# Minibinder mutations against a Fibrobacter helix-turn-helix protein

Target, a helix-turn-helix protein or domain from an unclassified Fibrobacter: MLDPEVTIKHIRENIRQKILDAGYATIEKFAYENGLTKSTITRAINGSRNPRLITLIEIANGLDINLSELLDLHQIEHNQGKKTKNSKLRK

Starting binder, 63 residues: MKEQVRRLFEGKTYTDEQFNQMLAIVRLLIPTGLPNMTRDEAEEDIMLFNMIKEEFAKYKAAQ

The predicted pose of the binder on its target:
């Protein structure tokens, strides 16, 4: 079950974390290297408006991850850290 | 715009669960006429959502 406000807050937090995980020292460096502005990324992370879909796509492409990793769907449904039976992803 | 959607799937791996959850989030992110979006922005997001669905279908067919 997806609550829009909770989902958006989670997405914003995950964007910041994924940029750091990819090894970018700053959001500005990530934006510059991917043809985006710092303000575009900052609005996605801290803006008052919902992130634009095109912005999310551009961030995922810049990080070279799939969009569902950027959105971190696994955690949004309030499935607790309790291990579930869906855990059989082979990687 | 279309190129960005194509890159979303090129060289990337999606499980069935990830595809379904991605579509659910994208659908939720396309606000139903929310006042914080201009009309042009809303139309763009709807177009992108449809492009994502189309590329998703091609991706699954190619697997």

The binder's three helices meet a site that includes the target's nonpolar Ile8, Leu53, Ile57, Leu67 and Leu71, along with its polar loop residues Arg49, Arg52, Asp64 and Asn66. All structures and outcomes here are computed, with no affinity measurements behind them. Each mutant is made from the best design so far and compared with it.

## Glutamate in place of Asn36, arginine in place of Met47

Binder Asn36 lies against target Arg49 and forms a backbone hydrogen bond with it, while Met47 has no lasting target contact. The predicted effect is neutral. Glu36 keeps these contacts, plausibly because a backbone bond can survive a change of side chain, and Arg47 stays off the interface.

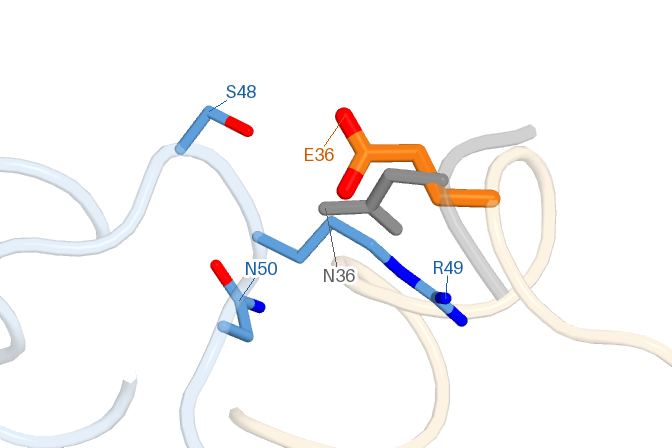
Glutamate in place of Asn36 near target Arg49 and Asn50, with the old side chain gray, the new one orange and target residues blue. These views use one predicted model apiece and draw its polar contacts as dashes; the discussion ignores those that don't recur across predictions.

## Aspartate in place of Glu41, glutamate in place of Ile52

In the binder's third helix, Glu41 forms salt bridges with target Arg49 and Arg52, and Ile52 touches target Leu53. Predicted affinity decreases. The complex cannot be modelled reliably, so the cause is uncertain: aspartate may reach the arginines poorly, or a charge beside leucine may be costly.

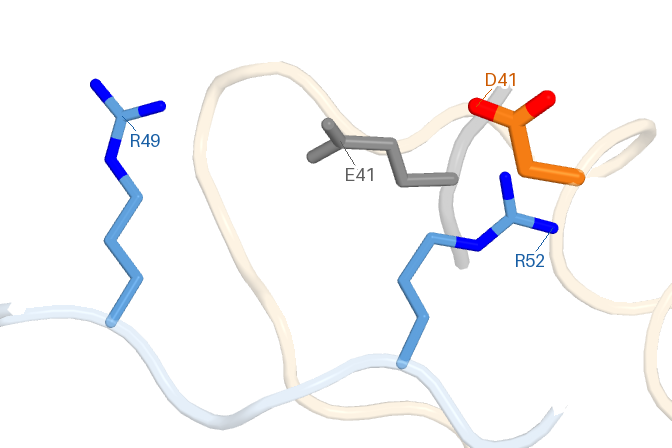
Aspartate in place of Glu41, with target Arg49 and Arg52.

## Alanine in place of Ile25

Ile25, in the binder's second helix, rests on target Leu71 and Leu73. Shortening it is predicted to be harmless. Alanine still reaches both leucines, suggesting that bulk is not essential here.

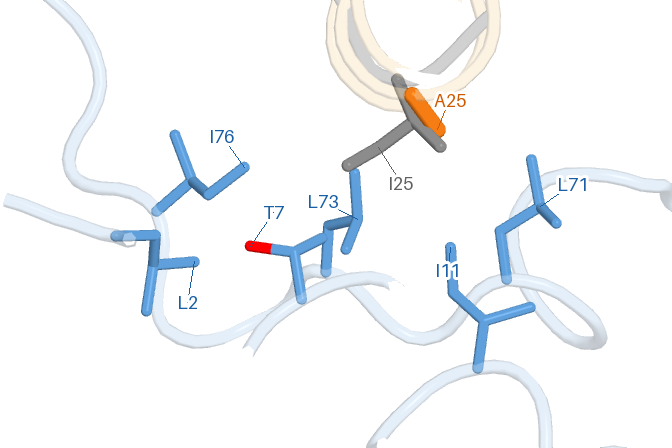
Alanine in place of Ile25, near target Ile11, Leu71 and Leu73.

## Valine in place of Ile25, methionine in place of Leu28

Binder Ile25 meets target Leu71 and Leu73, while Leu28 covers target Leu2, Pro4 and Thr7. Predicted affinity hardly changes. Val25 trades target Leu73 for Thr7, and Met28 keeps the leucine's partners, so nonpolar coverage appears similar.

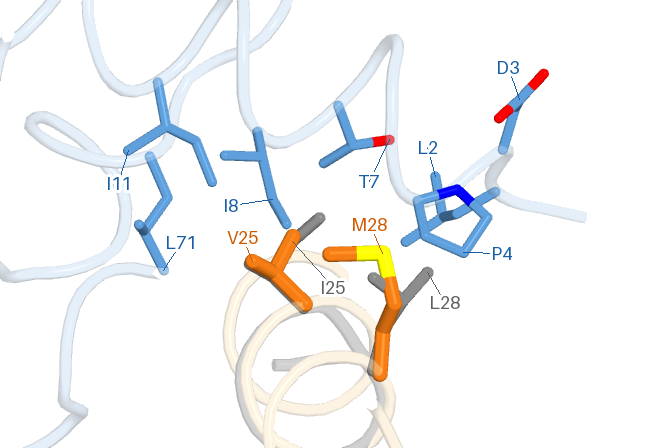
Valine in place of Ile25 and methionine in place of Leu28, with target Pro4, Thr7 and Leu71.

## Tyrosine in place of Gln18

Binder Gln18, in the second helix, touches target Ser68. The mutation is computed to be neutral. Tyrosine meets the same serine, and its ring finds no additional partner.

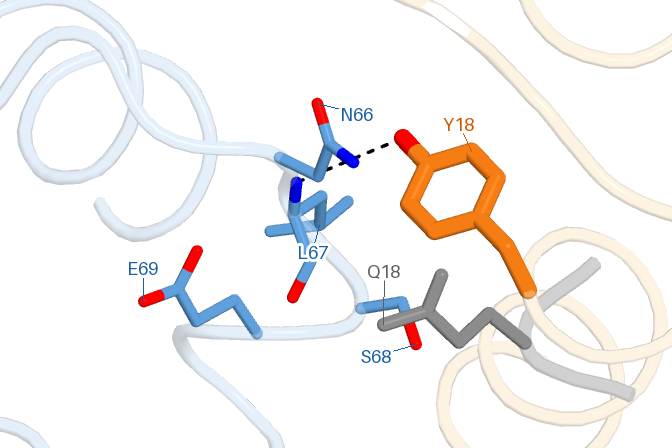
Tyrosine in place of Gln18, beside target Asn66 and Ser68.

## Glutamate in place of Asp45

From the binder's third helix, Asp45 forms a salt bridge with target Arg52 and touches target Leu53. The longer acid is predicted to be harmless. It preserves both interactions and adds a hydrogen bond to the Leu53 backbone, without evident benefit.

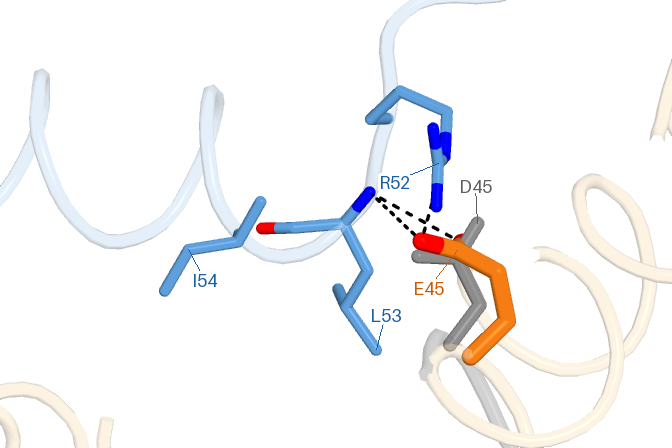
Glutamate in place of Asp45, with target Arg52 and Leu53.

## Valine in place of Gln21, methionine in place of Ile25

Both binder residues touch target Leu73, and Ile25 also reaches target Leu71. Predicted affinity stays about level. Met25 retains both leucines while Val21 makes no persistent contact, which suggests that the glutamine contributes little.

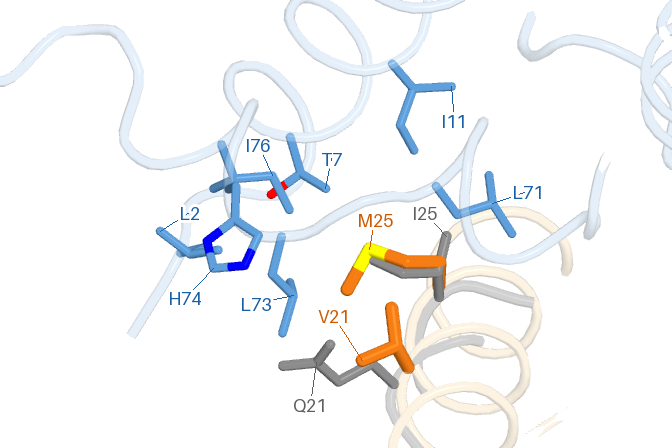
Valine in place of Gln21 and methionine in place of Ile25, near target Leu71 and Leu73.

## Glutamine in place of Thr13, aspartate in place of Met37

In the binder's loops, Thr13 makes a backbone hydrogen bond with target Asn66, and Met37 grazes target Arg52. The pair is computed to be neutral. Gln13 keeps the bond, and Asp37 only brushes target Arg49. Hydrogen bonds from binder Gln4 and Asn36 disappear at no apparent cost.

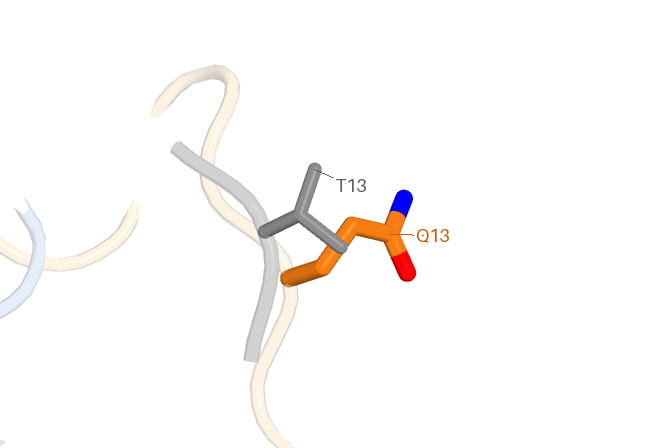
Glutamine in place of Thr13, with no target residue near enough to draw.

## Lysine in place of Arg7

Arg7, in the binder's first helix, lies against target Asn61 and hydrogen-bonds to its backbone. The predicted effect is negligible. Lysine keeps the contact without the bond, so that bond seems dispensable.

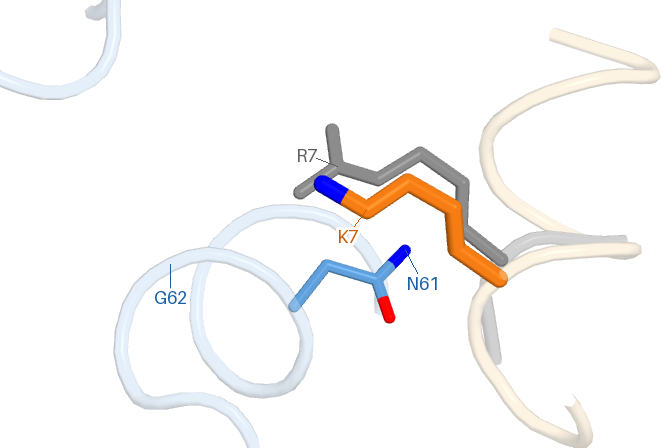
Lysine in place of Arg7, beside target Asn61 and Gly62.

## Tyrosine in place of Leu8

Binder Leu8 nestles against target Ile57 and Leu67 and has a backbone hydrogen bond with target Asn61. This mutation is predicted to be harmful. No dependable bound structure emerges, but a larger ring with a polar hydroxyl may fit this nonpolar spot poorly.

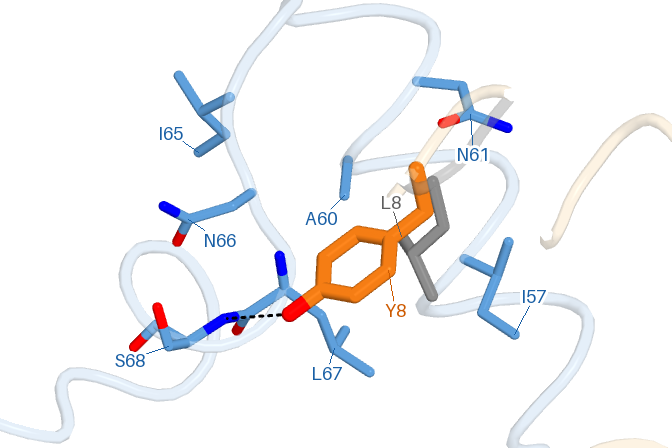
Tyrosine in place of Leu8, among target Ile57, Asn61 and Leu67.

## Arginine in place of both Val5 and Thr15

Binder Val5, in the first helix, skims target Ile57, and Thr15, in the following loop, has no regular target partner. The predicted effect is negative. The binder's placement becomes uncertain, so contacts cannot explain the result or single out either arginine.

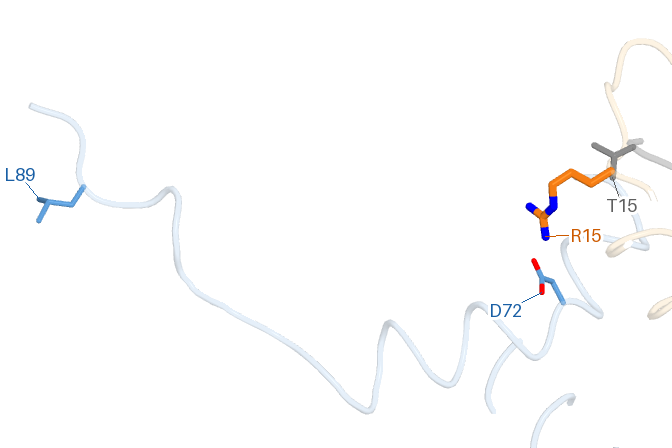
Arginine in place of Thr15, with target Asp72 and Leu89.

## Isoleucine in place of Met22

Met22, in the binder's second helix, rests on target Leu67. Predicted affinity increases, and this mutant replaces the starting binder as the best design so far. Ile22 touches target Ser68 as well as Leu67, and binder Gln18 gains a hydrogen bond to target Asn66. The branched side chain may seat the helix differently. Binder Thr32 gains contacts too, though these also appear in neutral mutants.

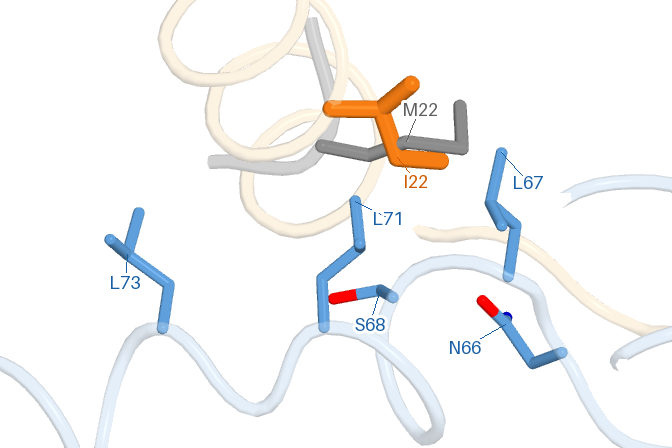
Isoleucine in place of Met22, near target Leu67 and Ser68.

## Valine in place of Tyr14, methionine in place of Ile22

Binder loop residue Tyr14 touches target Asn66 and hydrogen-bonds to the backbone of target Leu67, while Ile22 meets target Leu67 and Ser68. The pair is computed to be favorable and is carried forward.

Val14 keeps the Asn66 contact, and Met22 keeps the isoleucine's partners. Hydrogen bonding to target Asn66 shifts from binder Thr13 and Gln18 to Leu8, and binder Ile25 reaches target Ile11. With methionine restored, Val14 is the only difference from the start and accounts for the gain over it. A smaller side chain may let the loop settle better.

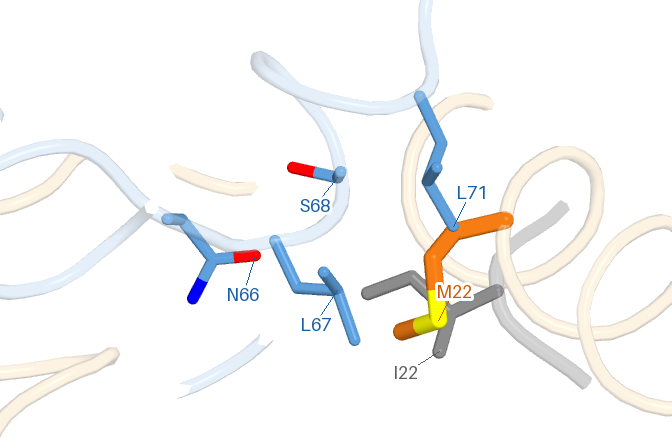
Methionine in place of Ile22, near target Leu67 and Ser68.

## Methionine in place of Leu28, glutamate in place of Pro31

In the binder's second helix, Leu28 now touches target Pro4 and Thr7, and Pro31 has no stable target contact. Predicted affinity increases greatly, and both mutations are kept.

Met28 extends to target Ile8, binder Leu29 gains contact with target Asn50, and Glu31 stays off the interface. Methionine may fill the site better, while removing proline may regularize the helix. Neither is tested alone, and Met28 brought no gain when paired earlier with Val25, so the credit remains unresolved.

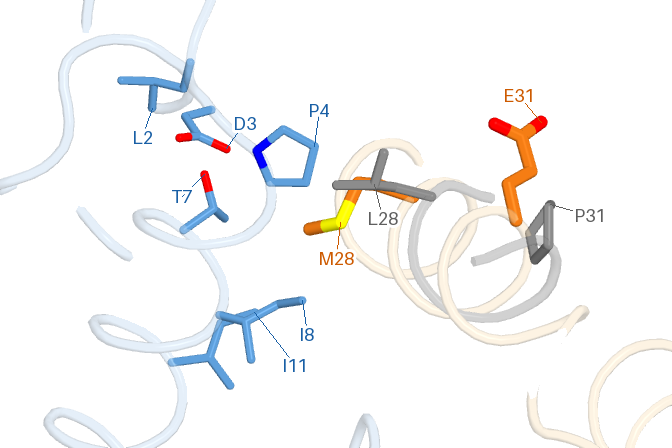
Methionine in place of Leu28 and glutamate in place of Pro31, with target Pro4, Thr7 and Ile8.

## Histidine in place of Lys12, valine in place of Asp45

Binder Lys12 lies along target Asp64, Ile65 and Asn66, forming a salt bridge with the aspartate. Binder Asp45 pairs with target Arg52 and hydrogen-bonds to the target's Leu53 backbone. The predicted effect is strongly negative. His12 and Val45 keep the packing but lose these polar interactions, and binder Leu8 loses its backbone bonds to the target. Lost charge pairing is a likely cause, at either position or both.

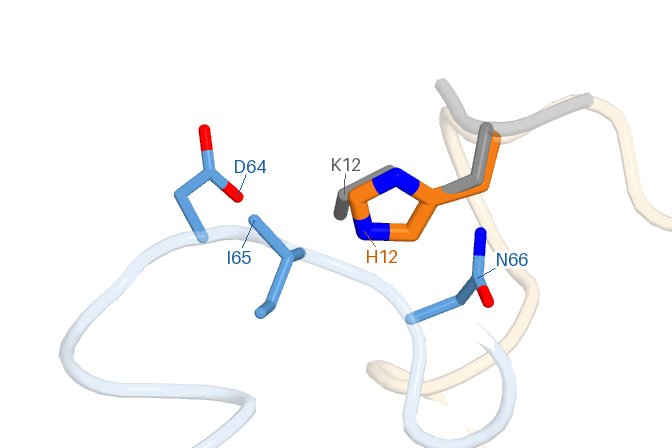
Histidine in place of Lys12, beside target Asp64, Ile65 and Asn66.

## Leucine in place of Val14, serine in place of Met28

Binder Val14 touches target Asn66, and Met28 covers target Pro4, Thr7 and Ile8. This mutant is computed to be highly unfavorable. Both new residues make only glancing contact, and binder Leu8 again loses its backbone bonds. Serine is probably too small and polar for its patch, though leucine may also displace the loop.

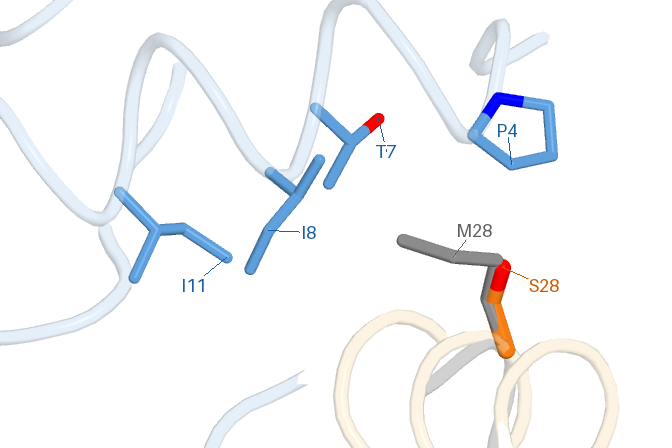
Serine in place of Met28, near target Pro4, Thr7 and Ile8.

## Leucine in place of Met22, lysine in place of Glu41

Binder Met22 meets target Leu67 and Ser68, while Glu41 holds target Arg52 through a salt bridge and a backbone hydrogen bond. Predicted affinity decreases. Leu22 keeps the same partners, but Lys41 loses those bonds and puts positive charge beside the arginine. Repulsion is the likelier explanation, although the mutations are not separated.

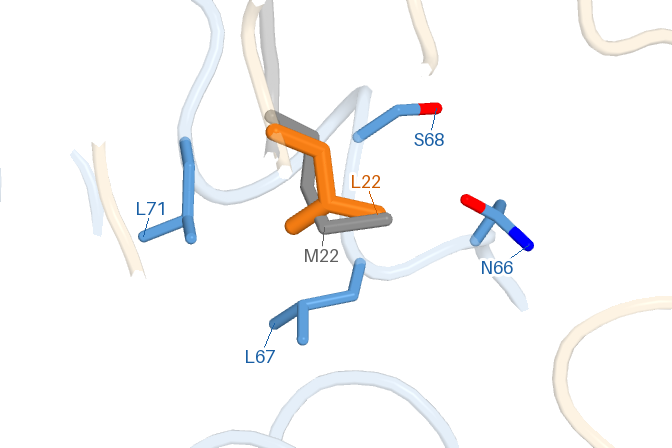
Leucine in place of Met22, near target Leu67 and Ser68.

## The best design and what the target wants

The best design overall has valine in place of Tyr14, methionine in place of Leu28 and glutamate in place of Pro31. Its predicted affinity is far above that of the start, and its interface is modelled with confidence.

Its sequence: MKEQVRRLFEGKTVTDEQFNQMLAIVRMLIETGLPNMTRDEAEEDIMLFNMIKEEFAKYKAAQ

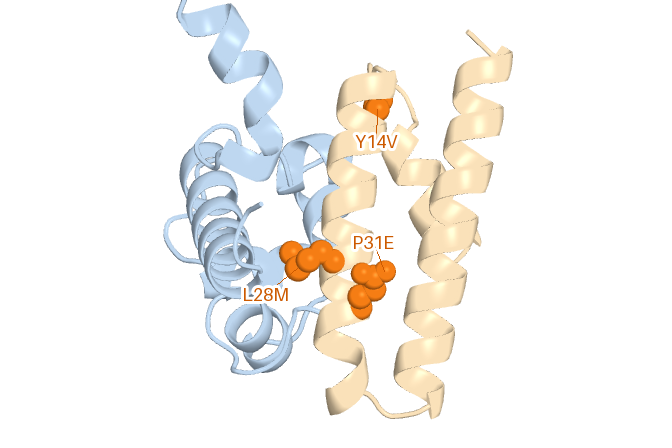
The whole final complex, with the target pale blue, the binder pale orange and side chains that differ from the start as orange spheres.

The predictions favor a nonpolar binder face: Leu8 and Met22 against target Leu67, Val26, Leu48 and Ile52 against target Leu53, and Met28 and Leu29 against target Ile8. Binder position 25 tolerates several nonpolar sizes, and isoleucine is helpful at 22 in the starting background. Valine is preferred to tyrosine at loop position 14, and Met28 with Glu31 is preferred to Leu28 with Pro31.

Around that face, the models favor complementary charges, with binder Glu41, Glu44 and Asp45 around target Arg52 and binder Lys12 beside target Asp64. They argue against tyrosine at binder position 8. With less certainty, since these mutations come in pairs, they also discourage shortening or reversing the acid at 41, removing the charges at 12 and 45, placing a small polar residue at 28, and introducing charge at 5, 15 or 52.